# Varying a minibinder against an RND efflux pump membrane fusion protein

The target was the RND efflux pump membrane fusion protein barrel-sandwich domain-containing protein from Bacillaceae.

Target sequence: MRKLLYGAAAVMLMTTLAACTEKDTEDTAEETRVAAVEVAEAKEGGLSIDRSVFGRTSPNSSSPVMLQMGGEVDSLEAANGDEVEEDDIIARISTPAGKQTVRAPKDGEIANLNVSEGDMVSNEEPLAIVADLETMKLEFTVTASLRSLFSVDDQLKVTINGKEYEAKVTAISTMPNDTGLYPVKATVENEKGEILPGMVAELSVPEQQVDEAVLVPTAAIVEENDETFVYLVKDEKAVKQPVTILATQSAETAIEGEIKKGDQLVVTGQLTLSDGSAVNVVKGE

Starting binder sequence: SVKEIIREELEKLLNSSEKDELAYESFFSTAYILQGYLLGEVKTKEDIKDKAKEYEERAEEYGFFDKNYPARFEDESDEEYKEFIREALEMLEQ

In silico complex, binder last:
Amino acid sequence: MRKLLYGAAAVMLMTTLAACTEKDTEDTAEETRVAAVEVAEAKEGGLSIDRSVFGRTSPNSSSPVMLQMGGEVDSLEAANGDEVEEDDIIARISTPAGKQTVRAPKDGEIANLNVSEGDMVSNEEPLAIVADLETMKLEFTVTASLRSLFSVDDQLKVTINGKEYEAKVTAISTMPNDTGLYPVKATVENEKGEILPGMVAELSVPEQQVDEAVLVPTAAIVEENDETFVYLVKDEKAVKQPVTILATQSAETAIEGEIKKGDQLVVTGQLTLSDGSAVNVVKGE
Amino acid sequence: SVKEIIREELEKLLNSSEKDELAYESFFSTAYILQGYLLGEVKTKEDIKDKAKEYEERAEEYGFFDKNYPARFEDESDEEYKEFIREALEMLEQ
């Protein structure tokens, strides 16, 4: 480089010819053809593109309590949220045929008991619901492509209210719902009673998997003029290298191309580069 | 009249020598019709038929006479049963 020759003697020369006798290119010598870049290393490995799928919890079953006749609430022996056993008294209703004693049809939790003593109640709606919450149902709705990842009896790790549970797939619908998605049903044990109906369950599914590929930082990918490429740093120069994207995550992208493990790729400073640009690798802050 | 038809059925039940499964079913059906009458839903003889049919359909759908049906009338002595019929007659007269 001719500037190394002038570096040794430059103390005297730079004081005399800063701008006057040369073209504006000498005054624009601070316009560097050397671009400052940051680099990262290419790796080899697998990439799994996971997608979060959300579902809702519901009771394993619920048993509506229907009255034979409407009437007046004489007494209430239970309240919403109470745990009951089969045959426990919930209420007594006065009717023209006498008093109806309302009993729990099954073990469970009382819900939707929204009446008070002295209220008139109809036989057209359930007086209450008795819900089995010992096992919870989950329903996930998935795309047709994701549906193929499930089989009946699969064990799934799900997160509900920040805690992990194991759910078992019980059914996979062949008919879409109203939004064009496919229900996948599962069950989860609720031994500690910490799962409530209507909670959100989160499941991670592998939407795409690439087993062995070159992994590059996503920031290294340049898409310009319908071309996809990276800049390799070789001998202090940026080398434009075409690549094919196999899969992309936020931090890493799996590619095909003439890139090897250990290659140095530009991740910052690409906007000013062309094939063959001179570069200065800097350490980011 | 509709009132008199209901009265006659309740009096027939009250004068029966023993209660049995048919008597219970007849009383519950009649009490259901009585409730419809008190609410102004039963005004004609045809309304009685409609109400009886409605009760019969619901009894089949929900199994009202199943021993495990959750909303059950208490077992009572013959005197308690007849007292309920008398109370139904009193409701009718008001």
């Amino acid at each position: 480089m001719r500037k190394l020759l002038y570096g040794a003697a430059a103390v005297m020369l730079m004081t005399t010819l800063a701008a006057c006798t040369e073209k504006d290119t000498e005054d624009t010598a601070e316009e560097t053809r050397v671009a400052a870049v940051e680099v990262a290393e290419a790796k080899e490995g697998g990439l799994s593109i996971d997608r979060s799928v959300f579902g809702r919890t519901s009771p394993n079953s619920s048993s509506p309590v229907m009255l034979q006749m409407g009437g007046e609430v004489d007494s209430l022996e239970a309240a919403n949220g109470d745990e009951v056993e089969e045959d426990d008294i919930i209420a007594r209703i006065s009717t023209p045929a006498g008093k109806q004693t309302v009993r729990a049809p099954k073990d469970g939790e009382i819900a939707n008991l929204n009446v008070s003593e002295g209220d008139m109640v109809s036989n057209e709606e359930p007086l209450a619901i008795v819900a089995d919450l010992e096992t919870m149902k989950l329903e996930f709705t998935v795309t047709a492509s994701l549906r193929s990842l499930f089989s009946v009896d699969d064990q799934l790790k799900v997160t509900i209210n920040g805690k992990e549970y194991e759910a078992k797939v019980t059914a996979i619908s062949t008919m879409p719902n109203d939004t064009g998605l496919y229900p996948v049903k599962a069950t989860v044990e609720n031994e500690k009673g910490e799962i409530l109906p209507g909670m959100v369950a989160e499941l991670s599914v592998p939407e795409q998997q690439v087993d062995e590929a070159v992994l590059v930082p996503t920031a290294a990918i340049v898409e310009e003029n319908d071309e996809t490429f990276v800049y390799l740093v070789k001998d202090e120069k940026a080398v434009k290298q075409p690549v094919t994207i196999l899969a992309t995550q936020s931090a890493e992208t799996a590619i095909e191309g003439e890139i090897k493990k250990g290659d140095q790729l530009v991740v910052t400073g690409q906007l000013t580069l062309s094939d063959g640009s001179a570069v200065n690798v800097v350490k980011g802050e | 009249s509709v009132k008199e038809i209901i009265r006659e059925e309740l009096e027939k039940l009250l004068n029966s020598s023993e209660k049995d499964e048919l008597a219970y079913e007849s009383f519950f059906s009649t009490a259901y019709i009585l409730q419809g009458y008190l609410l102004g839903e039963v005004k004609t003889k045809e309304d009685i038929k409609d109400k009886a049919k409605e009760y019969e359909e619901r009894a089949e759908e929900y199994g009202f006479f199943d021993k495990n049906y959750p909303a059950r009338f208490e077992d009572e002595s013959d005197e308690e049963y007849k007292e309920f019929i008398r109370e139904a007659l009193e409701m009718l007269e008001q």

Every structure and every judgment of binding here came from computation, and none was measured.

## The binder's loop and second helix

The first variant was D66S, and the predicted verdict was detrimental. Asp66 lay in a loop of the binder and had no lasting contact with the target, yet with serine there the binder could not be placed reliably. The contacts did not explain this, although the aspartate may have helped shape the loop. The starting sequence remained the best design so far.

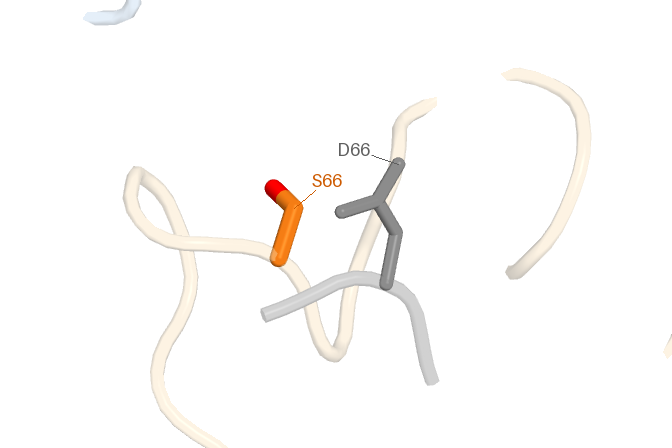
The D66S site, with the old side chain in gray and the new one in orange; target residues, blue in the close-ups, are too distant to appear here. The close-ups each come from a single predicted structure, whose polar contacts are dashed; the description keeps to bonds found in a majority of the models.

Taken alone, F28I was predicted to bind the target more tightly than the best design so far. Phe28, in the binder's second helix, had rested against target Met69 and Ala97, whereas the smaller isoleucine only grazed them. In the binder's loop, Pro70 gained contact with target Arg103 and Ala71 with target Gln100, while binder Gln35 drew away from target Pro96. Removing the bulky ring may have let the loop settle closer to the target. F28I was carried forward.

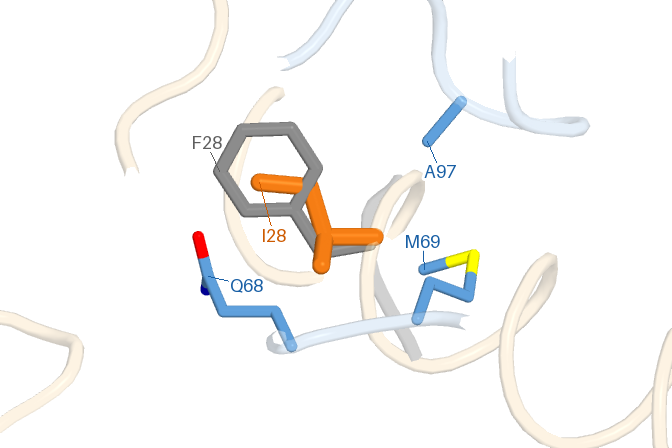
F28I beside target Gln68, Met69 and Ala97.

## Around the target's Met66 to Gln68 stretch

With F64L on the binder, predicted binding went down relative to the best design so far. The loop residue Phe64 had lain against target Leu67 and Gln68. Leucine met target Met66 and Gln68 instead, and the binder shifted. Binder Lys67 gained salt bridges to target Glu86 and Asp87, but the hydrogen bonds from binder Tyr69 and Pro70 to the target's backbone were lost. The flat ring probably held the loop in a position that leucine could not maintain, and Phe64 was kept.

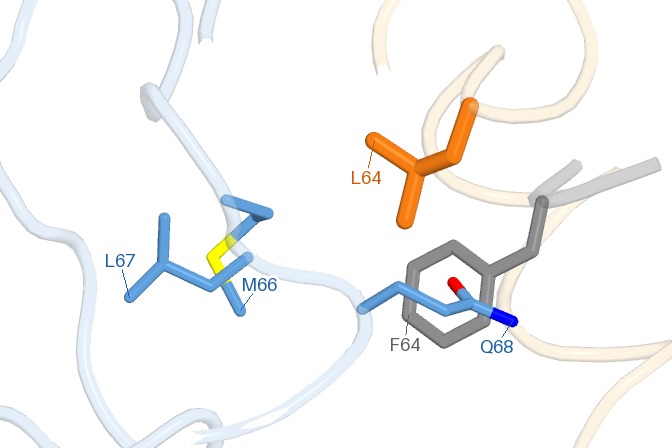
F64L with target Met66, Leu67 and Gln68.

For F27L/F64H, the computed verdict was strongly detrimental. Phe27, in the binder's second helix, had touched target Ala97, and binder Phe64 had covered target Leu67 and Gln68. With a smaller side chain at the first site and a more polar ring at the second, no dependable arrangement of the complex emerged. Poorer nonpolar packing was a plausible cause, but the loss could not be assigned to either replacement. Neither was kept.

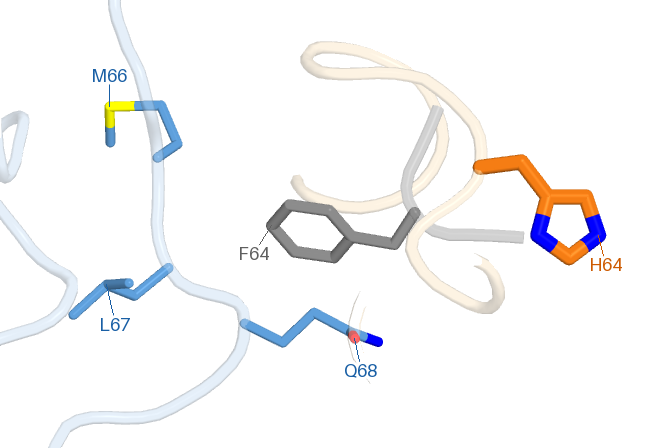
F64H near target Met66, Leu67 and Gln68, with the variant laid onto the earlier design's pose.

On its own, R58T was expected to bind far less tightly than the best design so far. Arg58 had reached from the binder's third helix to hydrogen-bond with the backbone of target Leu67 and Asn123, also lying against the latter. With threonine, the binder's placement became uncertain. Arginine carries hydrogen-bond donors at the end of a long side chain, and threonine was probably too short to span the same gap. Arg58 stayed.

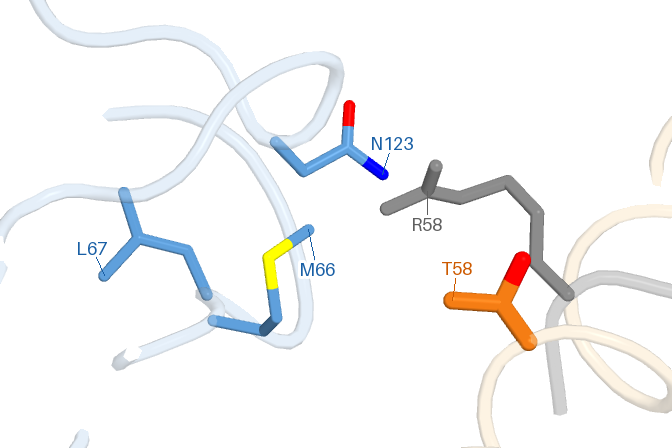
R58T with target Met66, Leu67 and Asn123.

Y69E on the binder sent predicted binding far below that of the best design so far. Tyr69, in the binder's loop, had leaned on target Met66 and hydrogen-bonded to its backbone. The glutamate variant yielded no trustworthy model of the complex. A charged glutamate offers neither an aromatic face nor a donor for a backbone carbonyl, and either shortcoming could have mattered. The replacement was discarded.

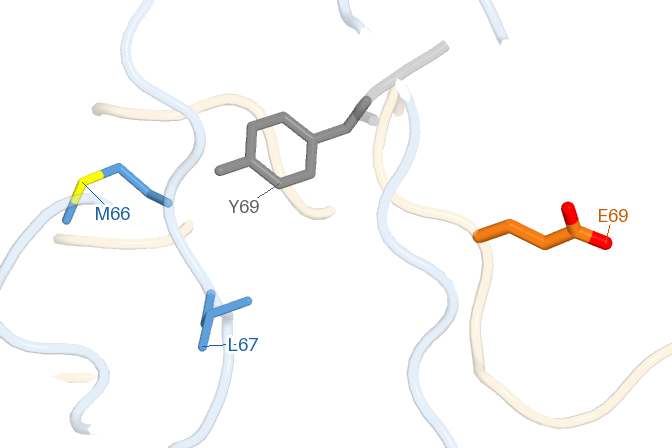
Y69E near target Met66 and Leu67, with the variant superimposed on the earlier design's pose.

The Y62W variant was judged beneficial in the predictions. Tyr62, in the binder's third helix, had contacted target Met66, and tryptophan kept that contact while extending to target Pro64. Its larger ring system probably covered this nonpolar patch more fully. Elsewhere, binder Tyr32 and Tyr55 gained hydrogen bonds to target Asn123 and Gln68, respectively, and binder Tyr69 moved its packing from target Met66 to Gln68. Binder Arg58 lost its bond to target Leu67, and binder Pro70 its packing against target Arg103. Y62W joined F28I in the best design so far.

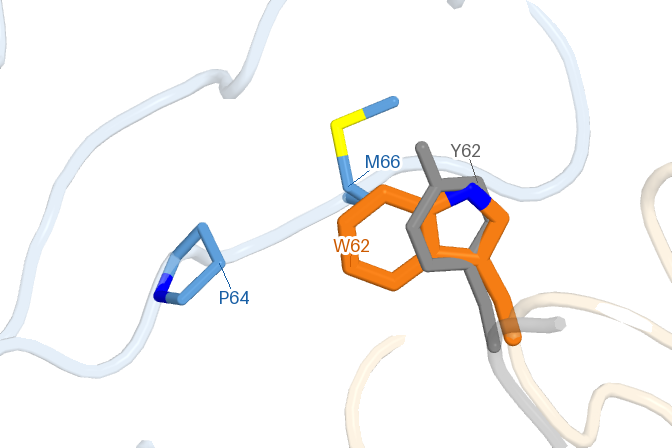
Y62W beside target Pro64 and Met66.

## The binder's fourth helix and loop

Taken alone, F84A was predicted to bind less tightly than the best design so far. Phe84, in the binder's fourth helix, had sat against target Gly98, while alanine only skimmed target Pro96, Ala97 and Gly98. Some contacts appeared, including binder Leu34 with target Pro96 and a salt bridge from binder Asp75 to target Arg103. However, the recently gained hydrogen bonds of binder Tyr32 and Tyr55 disappeared, as did the packing of binder Tyr69 against target Gln68. Glycine leaves its backbone open to a flat ring, and losing that support may have loosened contacts farther away. The variant was set aside.

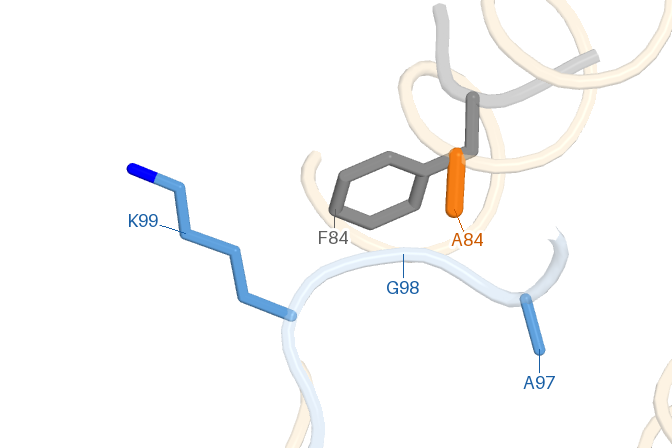
F84A with target Ala97, Gly98 and Lys99.

With Y69F on the binder, modelled binding fell sharply against the best design so far. Phenylalanine still touched target Gln68, as tyrosine had, but the hydrogen bond to the backbone of target Met66 was gone. Binder Tyr32 also lost its bond to target Asn123, and binder Ala71 its contact with target Leu67. Since only a hydroxyl had been removed, that group appeared to be an important anchor for the loop, a reading that also fitted Y69E. Tyr69 was retained.

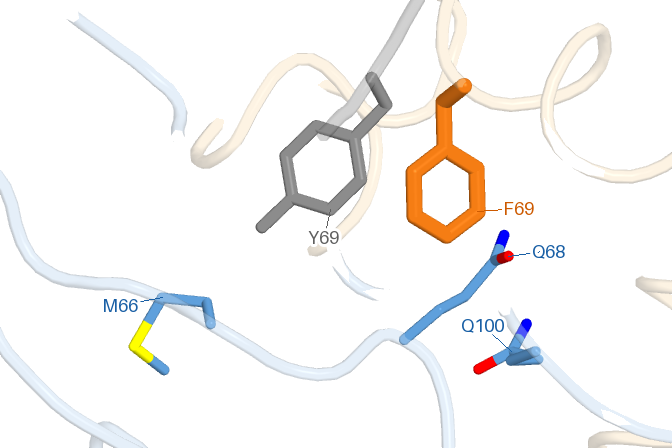
Y69F among target Met66, Gln68 and Gln100.

The predicted verdict on P70S/R72F was detrimental. In the binder's loop, Pro70 and Arg72 had formed backbone-to-backbone hydrogen bonds with Arg103 and Thr101 of a target strand. Pro70 had also touched target Pro105, and Arg72 had made a salt bridge with target Asp87, despite lying near the like charge of target Arg103. In the variant the binder shifted, leaving Ser70 without a stable partner and Phe72 against target Ala97 through Gln100. Binder Tyr69 and Ala71 lost their hydrogen bonds too. The new packing apparently could not make up for these polar links, though the two replacements were not separated here. Both were dropped.

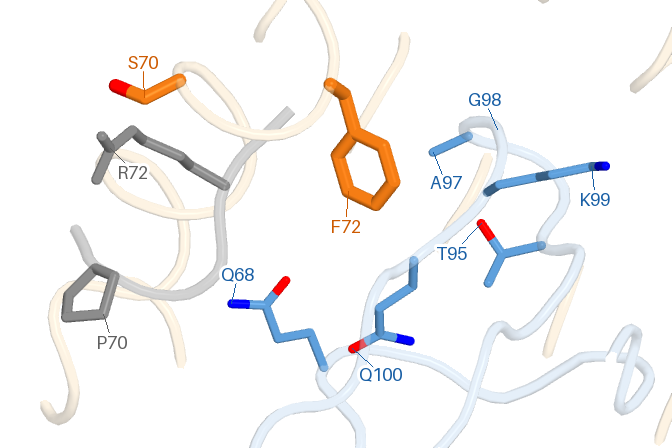
P70S/R72F with target Gln68, Thr95 and Ala97 through Gln100, the old binder being laid onto the new pose.

Taken together, the replacements D75Y/F84A were predicted to give tighter binding than the best design so far. Asp75, in the binder's loop, had lacked a consistent target contact, whereas tyrosine hydrogen-bonded to the backbone of target Ala97. Binder Ala84 gave up the phenylalanine's contact with target Gly98 and merely brushed target Pro96 and Ala97. Binder Leu34 gained packing against target Pro96, and binder Gln35 and Phe73 against target Met69, although Gln35 no longer rested on target Gly70.

F84A alone had been unfavorable in this same design, so adding Tyr75 accounted for the reversal. The tyrosine may have used space vacated by the phenylalanine, but D75Y was not tried alone, and whether it needed Ala84 remained unknown. Both replacements were carried forward.

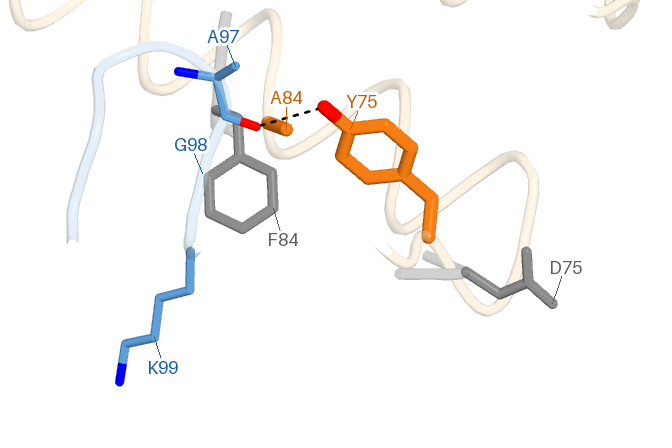
D75Y/F84A beside target Ala97, Gly98 and Lys99.

## The loop facing target Gln68 and Arg103

Y69T/E74W on the binder brought predicted binding down from that of the best design so far. Threonine made no lasting contact where Tyr69 had engaged target Met66 and Gln68. Binder Glu74 had formed a salt bridge with target Arg103, while tryptophan instead hydrogen-bonded to target Gln68 and spread over target Ala97 through Gln100. The binder shifted, and its Pro70 lost the backbone bond to target Arg103. Either replacement could have been responsible, and the broad contact of the tryptophan did not rescue the pair. Neither was kept.

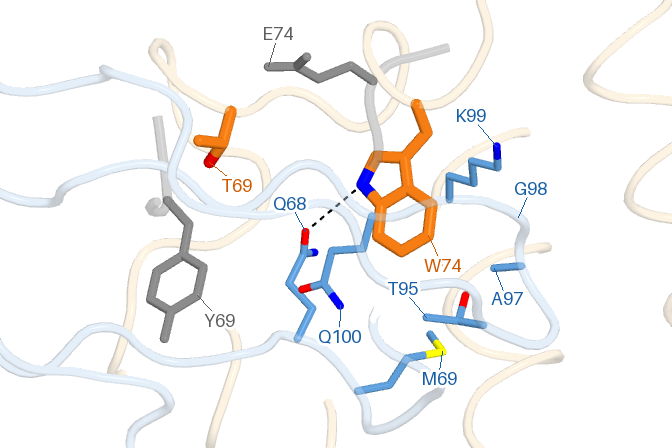
Y69T/E74W with target Gln68, Met69, Thr95 and Ala97 through Gln100.

For A71L/E74L, the computed verdict was severely detrimental. Binder Ala71 had nestled among target Leu67, Gln100 and Val102, with its backbone hydrogen-bonded to target Gln68. Leucine there held none of these contacts. Binder Leu74 could not form the salt bridge to target Arg103 and made only glancing contact with target Gln68, Lys99 and Gln100. Binder Tyr55 and Pro70 lost their hydrogen bonds as well. Crowding at position 71, loss of charge at position 74, or both may have dislodged the loop. The variant was discarded.

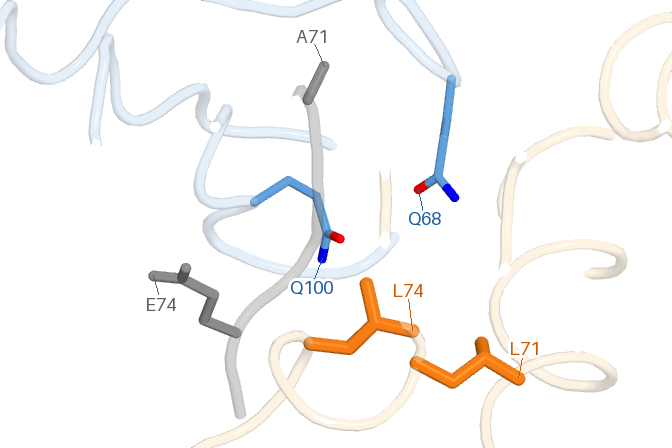
A71L/E74L near target Gln68 and Gln100, with the old binder laid onto the new pose.

The Q35N/P70S variant was expected to bind about as tightly as the best design so far. In the binder's second helix, the shorter Asn35 kept glutamine's hydrogen bond to the backbone of target Gly70 and its contact with target Pro96, but no longer reached target Met69. Binder Ser70 preserved both the backbone bond to target Arg103 and the contact with target Pro105, while binder Ala71 lost touch with target Val102. A bond made through the backbone can survive a change of side chain, which may explain the tolerance. It also hinted that R72F had been the more disruptive half of P70S/R72F, although the surrounding sequence differed. The best design so far was left unchanged.

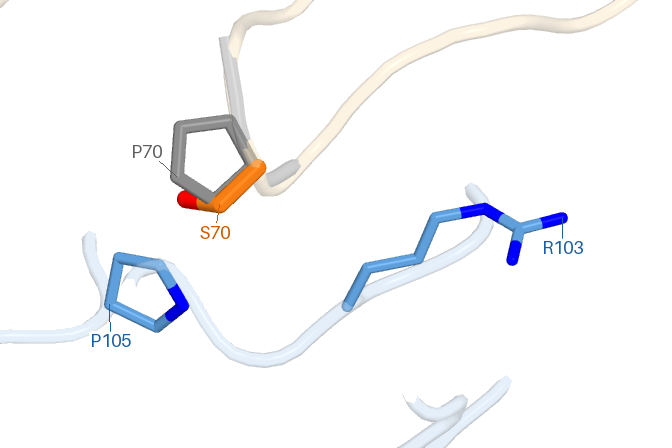
P70S beside target Arg103 and Pro105.

## The interface as a whole

The best design overall carried F28I/Y62W/D75Y/F84A. Its predicted binding was far better than that of the starting design, and its interface was modelled with confidence.

Final binder sequence: SVKEIIREELEKLLNSSEKDELAYESFISTAYILQGYLLGEVKTKEDIKDKAKEYEERAEEWGFFDKNYPARFEYESDEEYKEAIREALEMLEQ

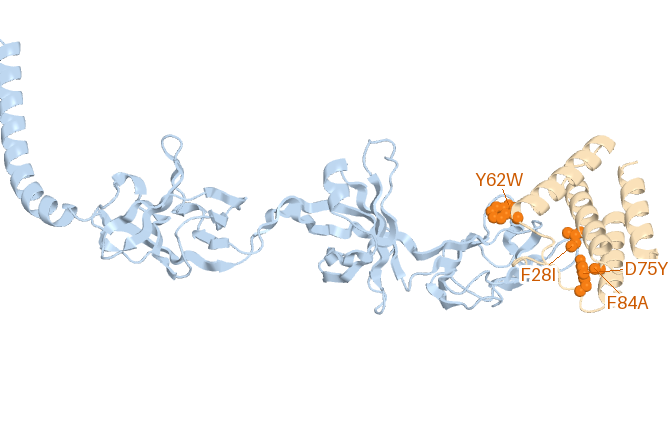
The whole final complex, with the target in pale blue, the binder in pale orange and the side chains changed by F28I/Y62W/D75Y/F84A as orange spheres.

The predictions favored a binder that hydrogen-bonded to the target's exposed backbone and surrounded those bonds with well-fitted packing. On the binder, this meant a long donor, arginine, at position 58 for target Leu67 and Asn123, and a tyrosine with its hydroxyl at position 69 for target Met66. Large aromatic rings suited binder positions 62 and 64, with tryptophan over target Pro64 and Met66 and phenylalanine over target Leu67 and Gln68. Near target Ala97, the preference was for isoleucine over phenylalanine at binder position 28, and for binder Tyr75 together with Ala84.

Along the target strand ending at Arg103, the predictions favored keeping the binder's small Ala71 and its charged Arg72 and Glu74, though this evidence came only from paired replacements. Binder positions 35 and 70 tolerated a pair of changes that preserved their hydrogen bonds. The binder changes to avoid were shortening Arg58, removing the hydroxyl of Tyr69, replacing the ring of Phe64, trimming Phe84 without Tyr75, and trading the loop's salt bridges for hydrophobic bulk. Even binder Asp66, with no lasting target contact, was predicted to serve better than serine.